User: The target is a FAS1 domain-containing protein from Betaproteobacteria.

Target sequence: MNTPDNDIVVNAANSPHFTTYSNALRAAGLESAYKGTGPFTVFAPTNDAFEKLPDGALNALLKDKAKLASVLNFHATRGAIYASEMRSHELPSLQGEALAITRSGTDLDTGFSVNGANGSKKEIEASNGIIHGIDTVMMPKG

Starting antibody Fv, with heavy (HC) and light (LC) chains each numbered sequentially: VH: EVQLVESGGGLVQPGGSLRLSCAASGFTFSEYGMNWVRQAPGKGLEWVGFIRPSPKFPTTEYSTSVKGRFTISRDNSKNTLYLQMNSLRAEDTAVYYCARAALWQVFDFWGQGTLVTVSS VL: DIQMTQSPSSLSASVGDRVTITCRASSSVNYLHWYQQKPGKAPKLLIYDTSSLASGVPSRFSGSGSGTDYTLTISSLQPEDFATYYCQQDDRYTATFGQGTKLEIK

Co-folded model of the target and the binder:
Amino acid sequence: MNTPDNDIVVNAANSPHFTTYSNALRAAGLESAYKGTGPFTVFAPTNDAFEKLPDGALNALLKDKAKLASVLNFHATRGAIYASEMRSHELPSLQGEALAITRSGTDLDTGFSVNGANGSKKEIEASNGIIHGIDTVMMPKG
Amino acid sequence: EVQLVESGGGLVQPGGSLRLSCAASGFTFSEYGMNWVRQAPGKGLEWVGFIRPSPKFPTTEYSTSVKGRFTISRDNSKNTLYLQMNSLRAEDTAVYYCARAALWQVFDFWGQGTLVTVSS
Amino acid sequence: DIQMTQSPSSLSASVGDRVTITCRASSSVNYLHWYQQKPGKAPKLLIYDTSSLASGVPSRFSGSGSGTDYTLTISSLQPEDFATYYCQQDDRYTATFGQGTKLEIK
Repeated sequence: MNTPDNDIVVNAANSPHFTTYSNALRAAGLESAYKGTGPFTVFAPTNDAFEKLPDGALNALLKDKAKLASVLNFHATRGAIYASEMRSHELPSLQGEALAITRSGTDLDTGFSVNGANGSKKEIEASNGIIHGIDTVMMPKG
Repeated sequence: EVQLVESGGGLVQPGGSLRLSCAASGFTFSEYGMNWVRQAPGKGLEWVGFIRPSPKFPTTEYSTSVKGRFTISRDNSKNTLYLQMNSLRAEDTAVYYCARAALWQVFDFWGQGTLVTVSS
Repeated sequence: DIQMTQSPSSLSASVGDRVTITCRASSSVNYLHWYQQKPGKAPKLLIYDTSSLASGVPSRFSGSGSGTDYTLTISSLQPEDFATYYCQQDDRYTATFGQGTKLEIK
């Protein structure tokens, strides 16, 4: 069950939309980091977002723990950021490369994209942060 | 369609208390910060205060004219914003609007207001 | 606290006139918005982020400015533009309104 009393790791694991993301956190050894004090904002790819990866790409990431950790940390930033508080500008990721937030939508709604990945409106508040679903896996350059 | 409906206004004596409500519909209330803005009769708009979308990472901010006397709260399960007004003064007489915040403090939707009169 | 000063406080103009209202902040602001309020009505968002028109706002309205100095312009005044106009600075979790500019038909 997703509740504000559960951390990001527990809430991701309990969501039907983020089971692949949750498994990736475990495979990368990042669960303890994302149970930390935070606050964190994570742009978590949905299961559908992971299905868009080329055949074999997810399995290759799951076998490369260091690269998987880098990709997952690229999906996170410090601070608790609600969709209505996002403006078009850059945020530093926990991996180090920038997350370029762009407002999407024409009427001041909460639509956004990050590095070209669209927000999926699957926002989950956690005890140590906020999960925003995105429709594409983001890959860092490095 | 976005709707905001304020209620709870009325006549109150100086030093009294009053609680305003703002019922929200037509949008996901828990995704937006909310504000109270007031307007004394024949005067301009005055920002009263702000509350972030969720109580888990709360920030409330108040204008100096009301800080310590007014408290903003919300119940996201009821899609309702509240303003608790204590130690009311004659200068608190105003129409009180609730307003939805987008992009930090862009007030893109407003209610029609509720009148509070503080008078003996 | 940032103080917002509008000029003029009121003005009279004729239909078809070009009208300019200014808003000055006591220090540089992050974002600046404009609202229109007709008598007996709630305010309505007109322009956000200096120059972006809100939905349904006619193109005769425009905004410009930066730092401490901002303007709202109505290129050809219409009878329905008779209203009071407010600027508002946006300081993420706080806000401040200007005192208002009342636009009257001459």

All structures and effects on binding discussed here are computed predictions, not laboratory measurements. What does LC Ala54→Leu do?

Reply: It is predicted to be neutral, so the starting design remains the baseline. In CDR-L2, alanine has no steady contact with the target, and the longer leucine only grazes target Asp107 and Leu108. HC Ala102 and Val106 also come to rest against target Leu108, with no evident benefit.

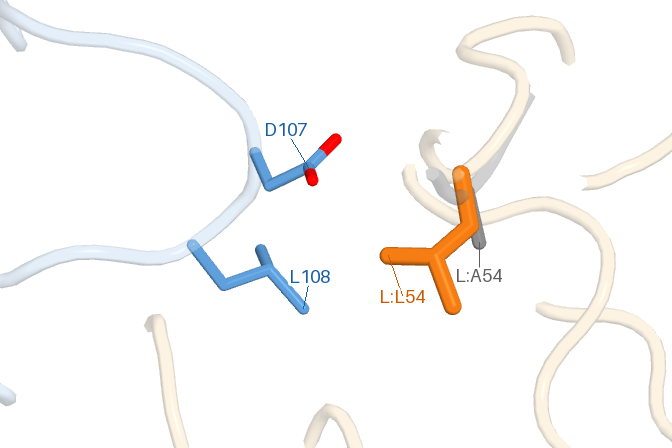
LC Ala54→Leu near target Asp107 and Leu108, with the old side chain gray, the new one orange and target residues blue. These views use one predicted model apiece and draw its polar contacts as dashes; only those that persist from model to model count as bonds in the text.

User: What about HC Leu103→Gly?

Reply: This is also predicted to be neutral, and the baseline stands. In CDR-H3, leucine lies against target Arg87 and Arg103, while its backbone hydrogen-bonds to target Ser84 and Arg87. Glycine keeps only the Ser84 bond, and HC Trp104 loses hold of target Glu85. The contacts don't explain why these losses are tolerated.

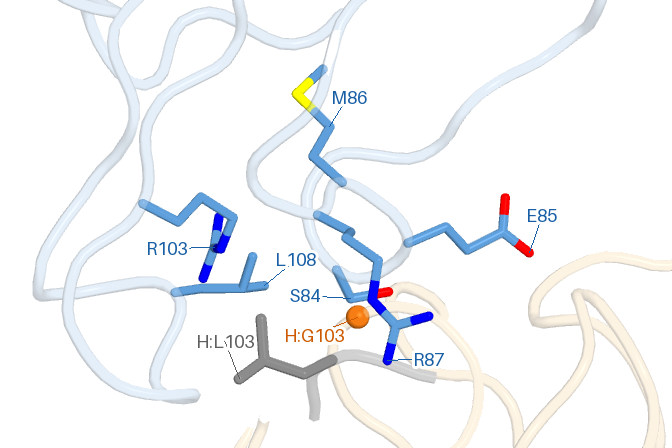
HC Leu103→Gly with target Ser84, Glu85, Arg87 and Arg103.

User: Suppose a design combines HC Gly33→Glu and Leu103→Trp with LC Tyr31→Trp and Tyr48→Phe.

Reply: That is predicted to be strongly deleterious, and no reliable binding pose emerges. In the baseline, HC Gly33 brushes target Ser84, HC Leu103 and LC Tyr31 both touch target Arg87, and framework LC Tyr48 has no steady contact. Three larger side chains may crowd this patch, but no single edit can be blamed.

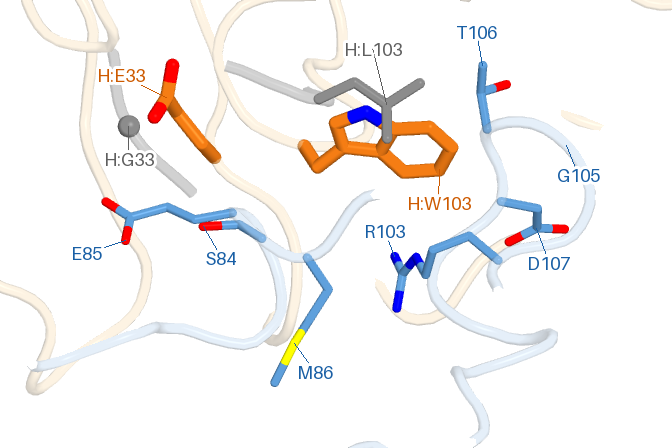
HC Leu103→Trp and Gly33→Glu with target Ser84, Glu85, Met86 and Arg103.

User: And HC Arg52→Phe alone?

Reply: The predicted effect is strongly deleterious. This CDR-H2 arginine forms a salt bridge with target Glu85, hydrogen-bonds to the backbone of target Ala80 and leans on target Tyr82. Phenylalanine offers neither the charge nor a side-chain hydrogen-bond donor, which may be why the antibody can no longer be placed with confidence.

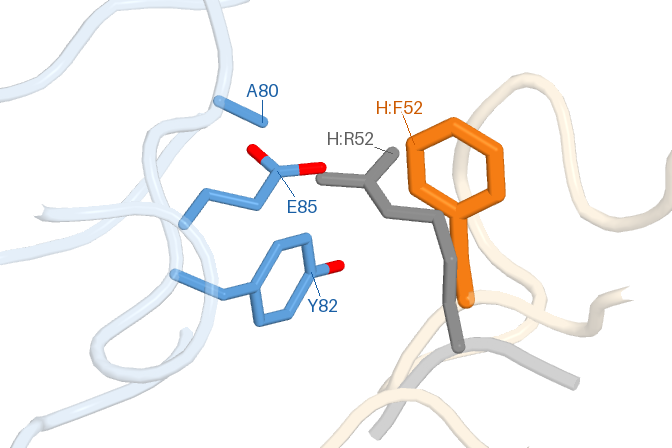
HC Arg52→Phe with target Ala80, Tyr82 and Glu85.

User: How do HC Pro55→Val, Ala102→Phe and Trp104→Tyr fare together with LC Ala54→Leu?

Reply: They are predicted to be beneficial, and all four enter the baseline. HC Val55 makes a backbone hydrogen bond to target Glu125, plausibly using the amide hydrogen that proline lacks. HC Phe102 reaches target Thr106 and Leu108, where alanine only skimmed target Ser84. HC Tyr104 still touches target Glu85 and Arg87, but trades a bond to the Glu85 backbone for one to the Ser84 backbone, while HC Leu103 loses its backbone bonds.

LC Leu54 just grazes target Thr106 and is neutral alone, so the gain probably comes from the HC edits, though none is isolated.

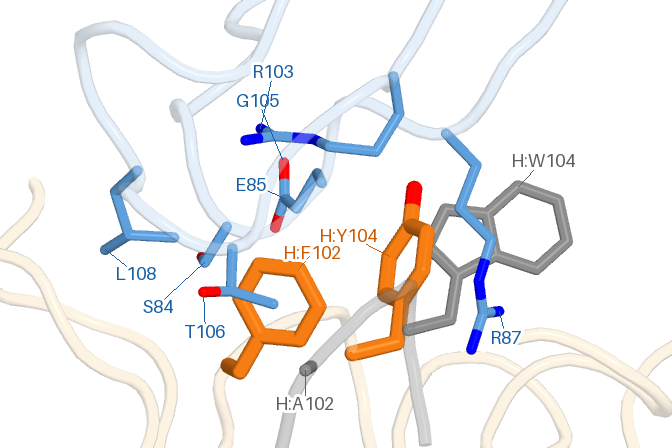
HC Trp104→Tyr and Ala102→Phe with target Ser84, Glu85, Arg87, Thr106 and Leu108.

User: What does HC Ser54→Gly do on that baseline?

Reply: It is predicted to be beneficial and is carried forward. Serine and glycine both make only light contact with target Tyr82 and Glu125 here, but their CDR-H2 neighbors gain. HC Pro53 adds a backbone hydrogen bond to target Tyr82, HC Phe57 settles against that same ring, and HC Val55 meets target Pro4. Glycine's backbone freedom probably lets the loop fit more closely.

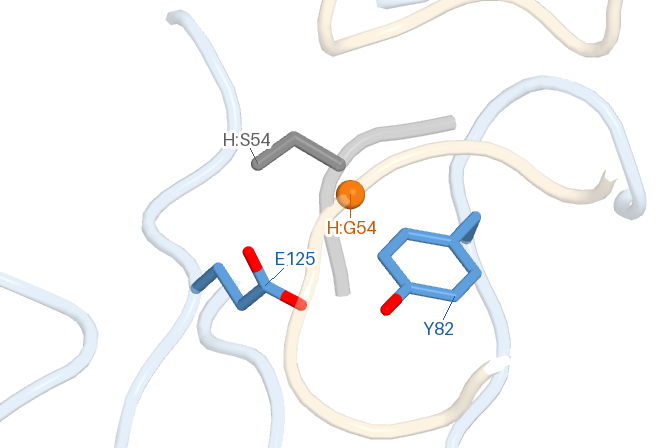
HC Ser54→Gly with target Tyr82 and Glu125.

User: What happens with HC Arg52→Glu?

Reply: It is predicted to be strongly deleterious, so arginine stays. The contacts with target Ala80 and Tyr82 disappear, and the salt bridge gives way to a negative charge beside target Glu85. The two acids probably repel each other.

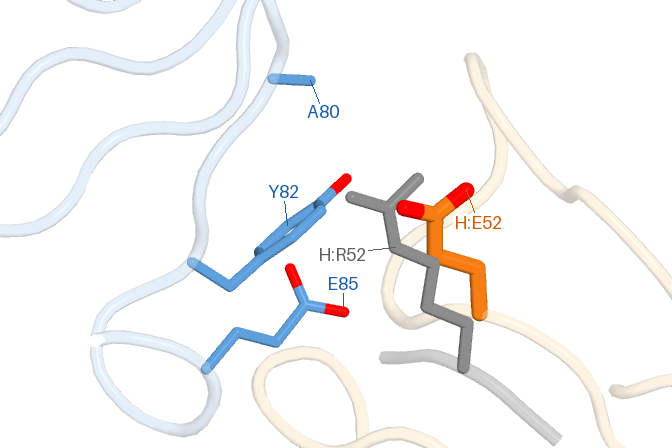
HC Arg52→Glu with target Ala80, Tyr82 and Glu85.

User: Consider HC Glu31→Lys, Val55→Pro and Leu103→Gly, plus LC Arg92→Pro.

Reply: This design is predicted to be strongly deleterious and is dropped. In CDR-H1, HC Glu31 touches target Lys122 and sits near the acidic target Asp109 and Glu123, whereas lysine contacts target Ser84 and Leu108. HC Pro55 gives up target Pro4 and the bond to target Glu125, and HC Gly103 lets go of target Arg87 and Arg103. LC position 92 has no steady contact either way. The losses in CDR-H2 and CDR-H3 are plausible causes, but their shares are unknown.

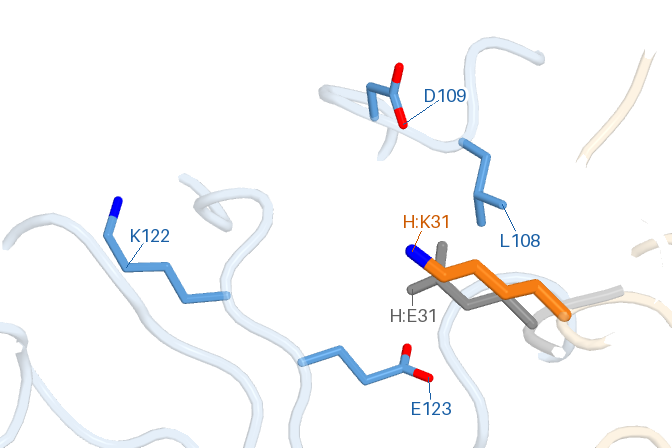
HC Glu31→Lys with target Leu108, Asp109, Lys122 and Glu123.

User: How about HC Asp108→Ser?

Reply: That edit is predicted to be deleterious and is not kept. Neither residue steadily touches the target, so direct contacts don't explain it. HC Glu31 shifts from target Lys122 and Glu123 toward target Ser84, which suggests that this CDR-H3 aspartate may influence how the loops sit.

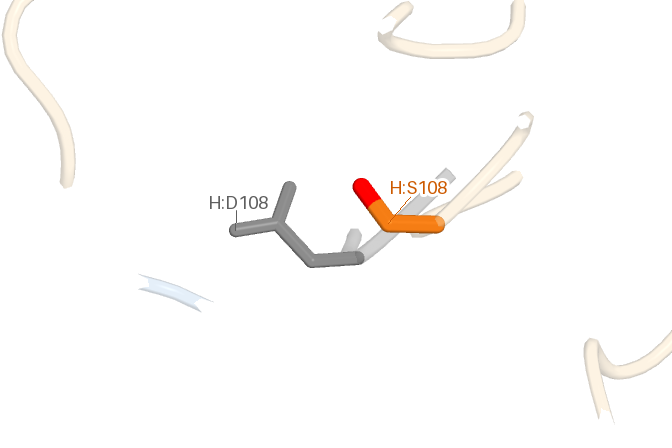
HC Asp108→Ser, with no target residue close enough to draw.

User: What does HC Leu103→Gly do on the current baseline?

Reply: Here it is predicted to be strongly deleterious, so leucine remains. This baseline again has backbone hydrogen bonds from HC Leu103 to target Ser84 and Arg87. Glycine preserves both but loses the side-chain packing against target Arg87 and Arg103. Since the same edit is neutral in the starting design, the value of that packing seems to depend on the surrounding loops.

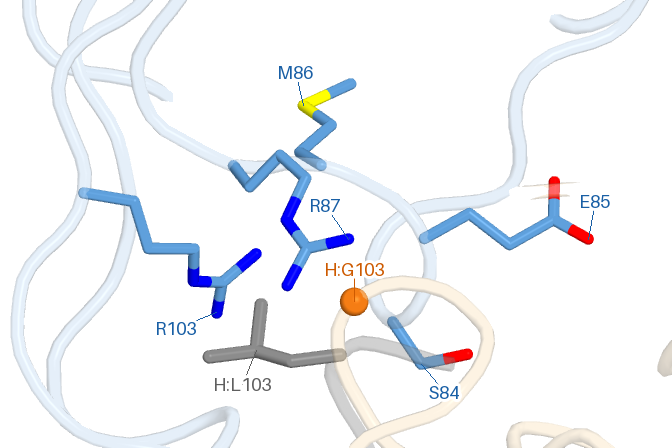
HC Leu103→Gly with target Ser84, Arg87 and Arg103.

User: And HC Val55→Tyr and Phe57→Tyr with LC Tyr31→Glu and His33→Trp?

Reply: The set is predicted to be deleterious, leaving the baseline unchanged. HC Tyr55 retains valine's contacts, but HC Tyr57 keeps only target Pro39 and Ala80, losing Tyr82, Asn128 and Gly129. LC Trp33 presses on target Arg87 more than histidine does, while LC Glu31 loses that contact and LC Asp49 loses its salt bridge to it. Either patch could account for the decline.

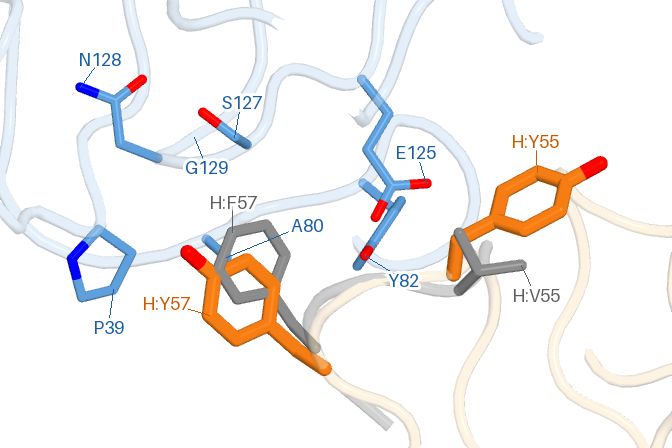
HC Phe57→Tyr and Val55→Tyr with target Pro39, Ala80, Tyr82 and Glu125.

User: What about HC Tyr32→Arg, Arg52→Leu and Tyr104→Trp with LC Tyr48→Arg?

Reply: These are predicted to be strongly deleterious and are discarded. No trustworthy pose emerges, so only the old contacts are known: HC Tyr32 on target Leu108, HC Tyr104 on target Ser84 and Glu85, LC Tyr48 on target Thr106, and the HC Arg52 network. Losing that arginine is a likely contributor, given the single edits there.

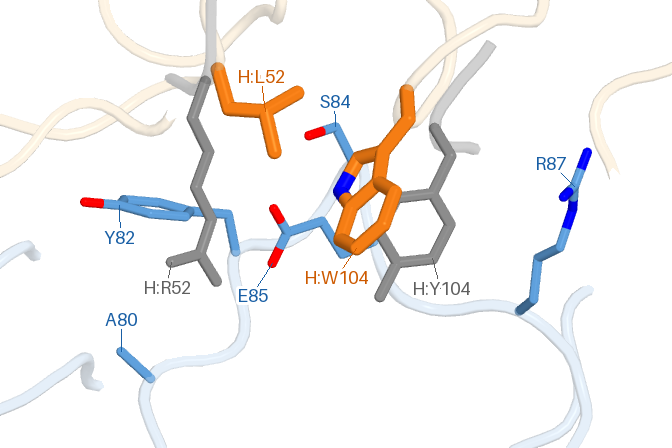
HC Tyr104→Trp and Arg52→Leu, laid onto the baseline's pose, with target Ala80, Tyr82, Ser84, Glu85 and Arg87.

User: Take HC Lys56→His, Phe57→Lys and Leu103→Trp with LC Tyr93→His.

Reply: The prediction is strongly deleterious, and the baseline holds. HC His56 contacts target Pro4 but lacks lysine's salt bridge to target Asp5 and its hold on target Glu125 and Ser127. HC Lys57 keeps none of the aromatic ring's packing. HC Trp103 spreads over target Glu85, Met86 and Arg87 but leaves target Arg103, and LC His93 loses a faint touch on target Glu85. The diminished CDR-H2 contact may matter most.

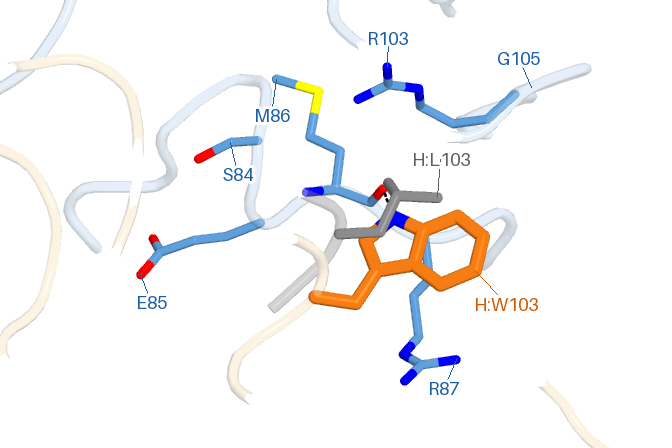
HC Leu103→Trp with target Glu85, Met86, Arg87 and Arg103.

User: How does a design with HC Tyr32→His and Pro53→Ile plus LC Asp90→Asn and Tyr93→Trp compare?

Reply: It is predicted to be strongly deleterious and is set aside. HC His32 loses target Leu108, and HC Ile53 touches target Tyr82 without proline's backbone bond. In CDR-L3, uncharged LC Asn90 cannot keep the salt bridge to target Arg87, while LC Trp93, like tyrosine, only brushes target Glu85. Several losses coincide, so the cause is unresolved.

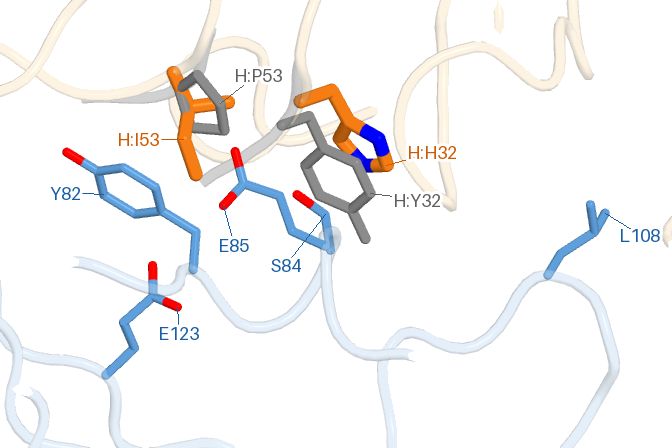
HC Pro53→Ile and Tyr32→His with target Tyr82, Ser84 and Leu108.

User: What does HC Arg52→Ile do?

Reply: It is predicted to be strongly deleterious, and arginine is retained. Isoleucine makes no steady target contact, and HC Val55 and Phe57 slip off target Pro4 and Tyr82, respectively. Aromatic, acidic and aliphatic replacements all fare badly, suggesting that the site needs arginine's combination of reach, positive charge and hydrogen bonding.

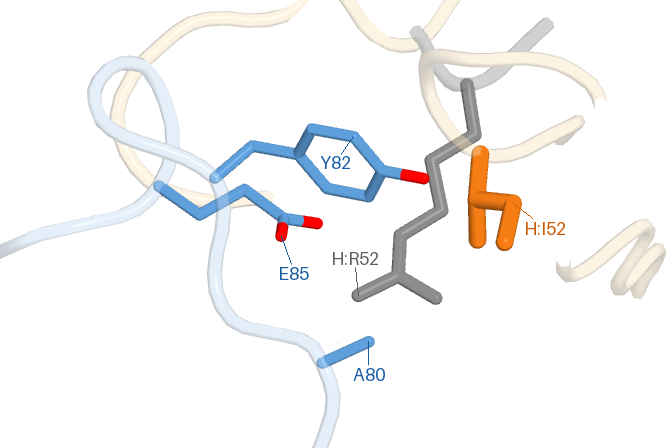
HC Arg52→Ile with target Ala80, Tyr82 and Glu85.

User: And Val55→Ile, Lys56→Arg, Phe57→Tyr and Leu103→Ala, all in the HC?

Reply: Together they are predicted to be strongly deleterious, so none is adopted. HC Ile55 keeps the bond to target Glu125 but loses target Pro4, and HC Arg56 misses the salt bridge to target Asp5. HC Tyr57 exchanges some packing for hydrogen bonds to the backbone of target Ser127 and Gly129, while HC Ala103 no longer reaches target Arg103. Small losses from chemically similar residues may add up.

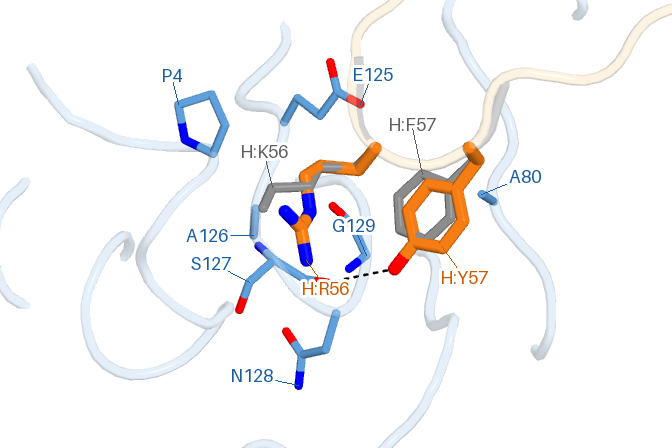
HC Phe57→Tyr and Lys56→Arg with target Pro4, Ala80, Glu125, Ser127 and Gly129.

User: What about HC Glu31→Asn and Pro53→Lys with LC Asp90→Gln and Tyr93→Arg?

Reply: This combination is predicted to be strongly deleterious and is not kept. HC Asn31 moves from target Lys122 and Glu123 to target Ser84 and Leu108. HC Lys53 gains a salt bridge to target Glu123 but loses the backbone bond to target Tyr82. LC Gln90 reduces the salt bridge with target Arg87 to a hydrogen bond, and LC Arg93 loses a marginal contact with target Glu85. The new charge pair apparently cannot offset the other changes.

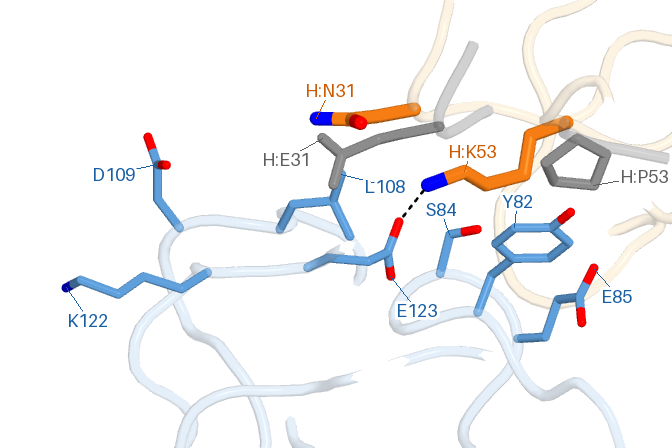
HC Glu31→Asn and Pro53→Lys with target Tyr82, Ser84, Leu108 and Glu123.

User: Which design is best overall?

Reply: It is the baseline carrying HC Ser54→Gly, Pro55→Val, Ala102→Phe and Trp104→Tyr with LC Ala54→Leu. Relative to the start, these edits together are predicted to be strongly beneficial, and the interface is modelled with confidence.

Final design: VH: EVQLVESGGGLVQPGGSLRLSCAASGFTFSEYGMNWVRQAPGKGLEWVGFIRPGVKFPTTEYSTSVKGRFTISRDNSKNTLYLQMNSLRAEDTAVYYCARAFLYQVFDFWGQGTLVTVSS VL: DIQMTQSPSSLSASVGDRVTITCRASSSVNYLHWYQQKPGKAPKLLIYDTSSLLSGVPSRFSGSGSGTDYTLTISSLQPEDFATYYCQQDDRYTATFGQGTKLEIK

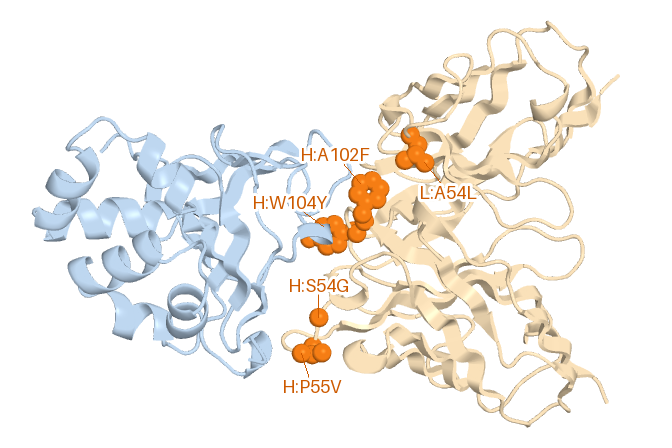
The final complex, with the target pale blue, the antibody pale orange and side chains that differ from the start as orange spheres.

User: What does this target want from a binder?

Reply: The predictions favor a closely fitted CDR-H2, with HC Arg52 engaging target Ala80, Tyr82 and Glu85 and a flexible glycine at HC position 54. In the improved interface, they also favor leucine at HC position 103, against target Arg87 and Arg103, and keeping HC Asp108. Single edits support each of these choices.

Combined edits give weaker support to the rest. They favor a backbone donor at HC position 55 for target Glu125, HC Lys56 for target Asp5, HC Pro53 and Phe57 around target Tyr82, and aromatic HC Phe102 and Tyr104 by target Thr106 and Glu85. Target Arg87 appears best served by two acids, LC Asp49 and Asp90, and the ring of LC Tyr31.

The predictions argue against replacing HC Arg52, trimming HC Leu103 to glycine once the loops have been refitted, or changing several established contacts at once, even to similar residues.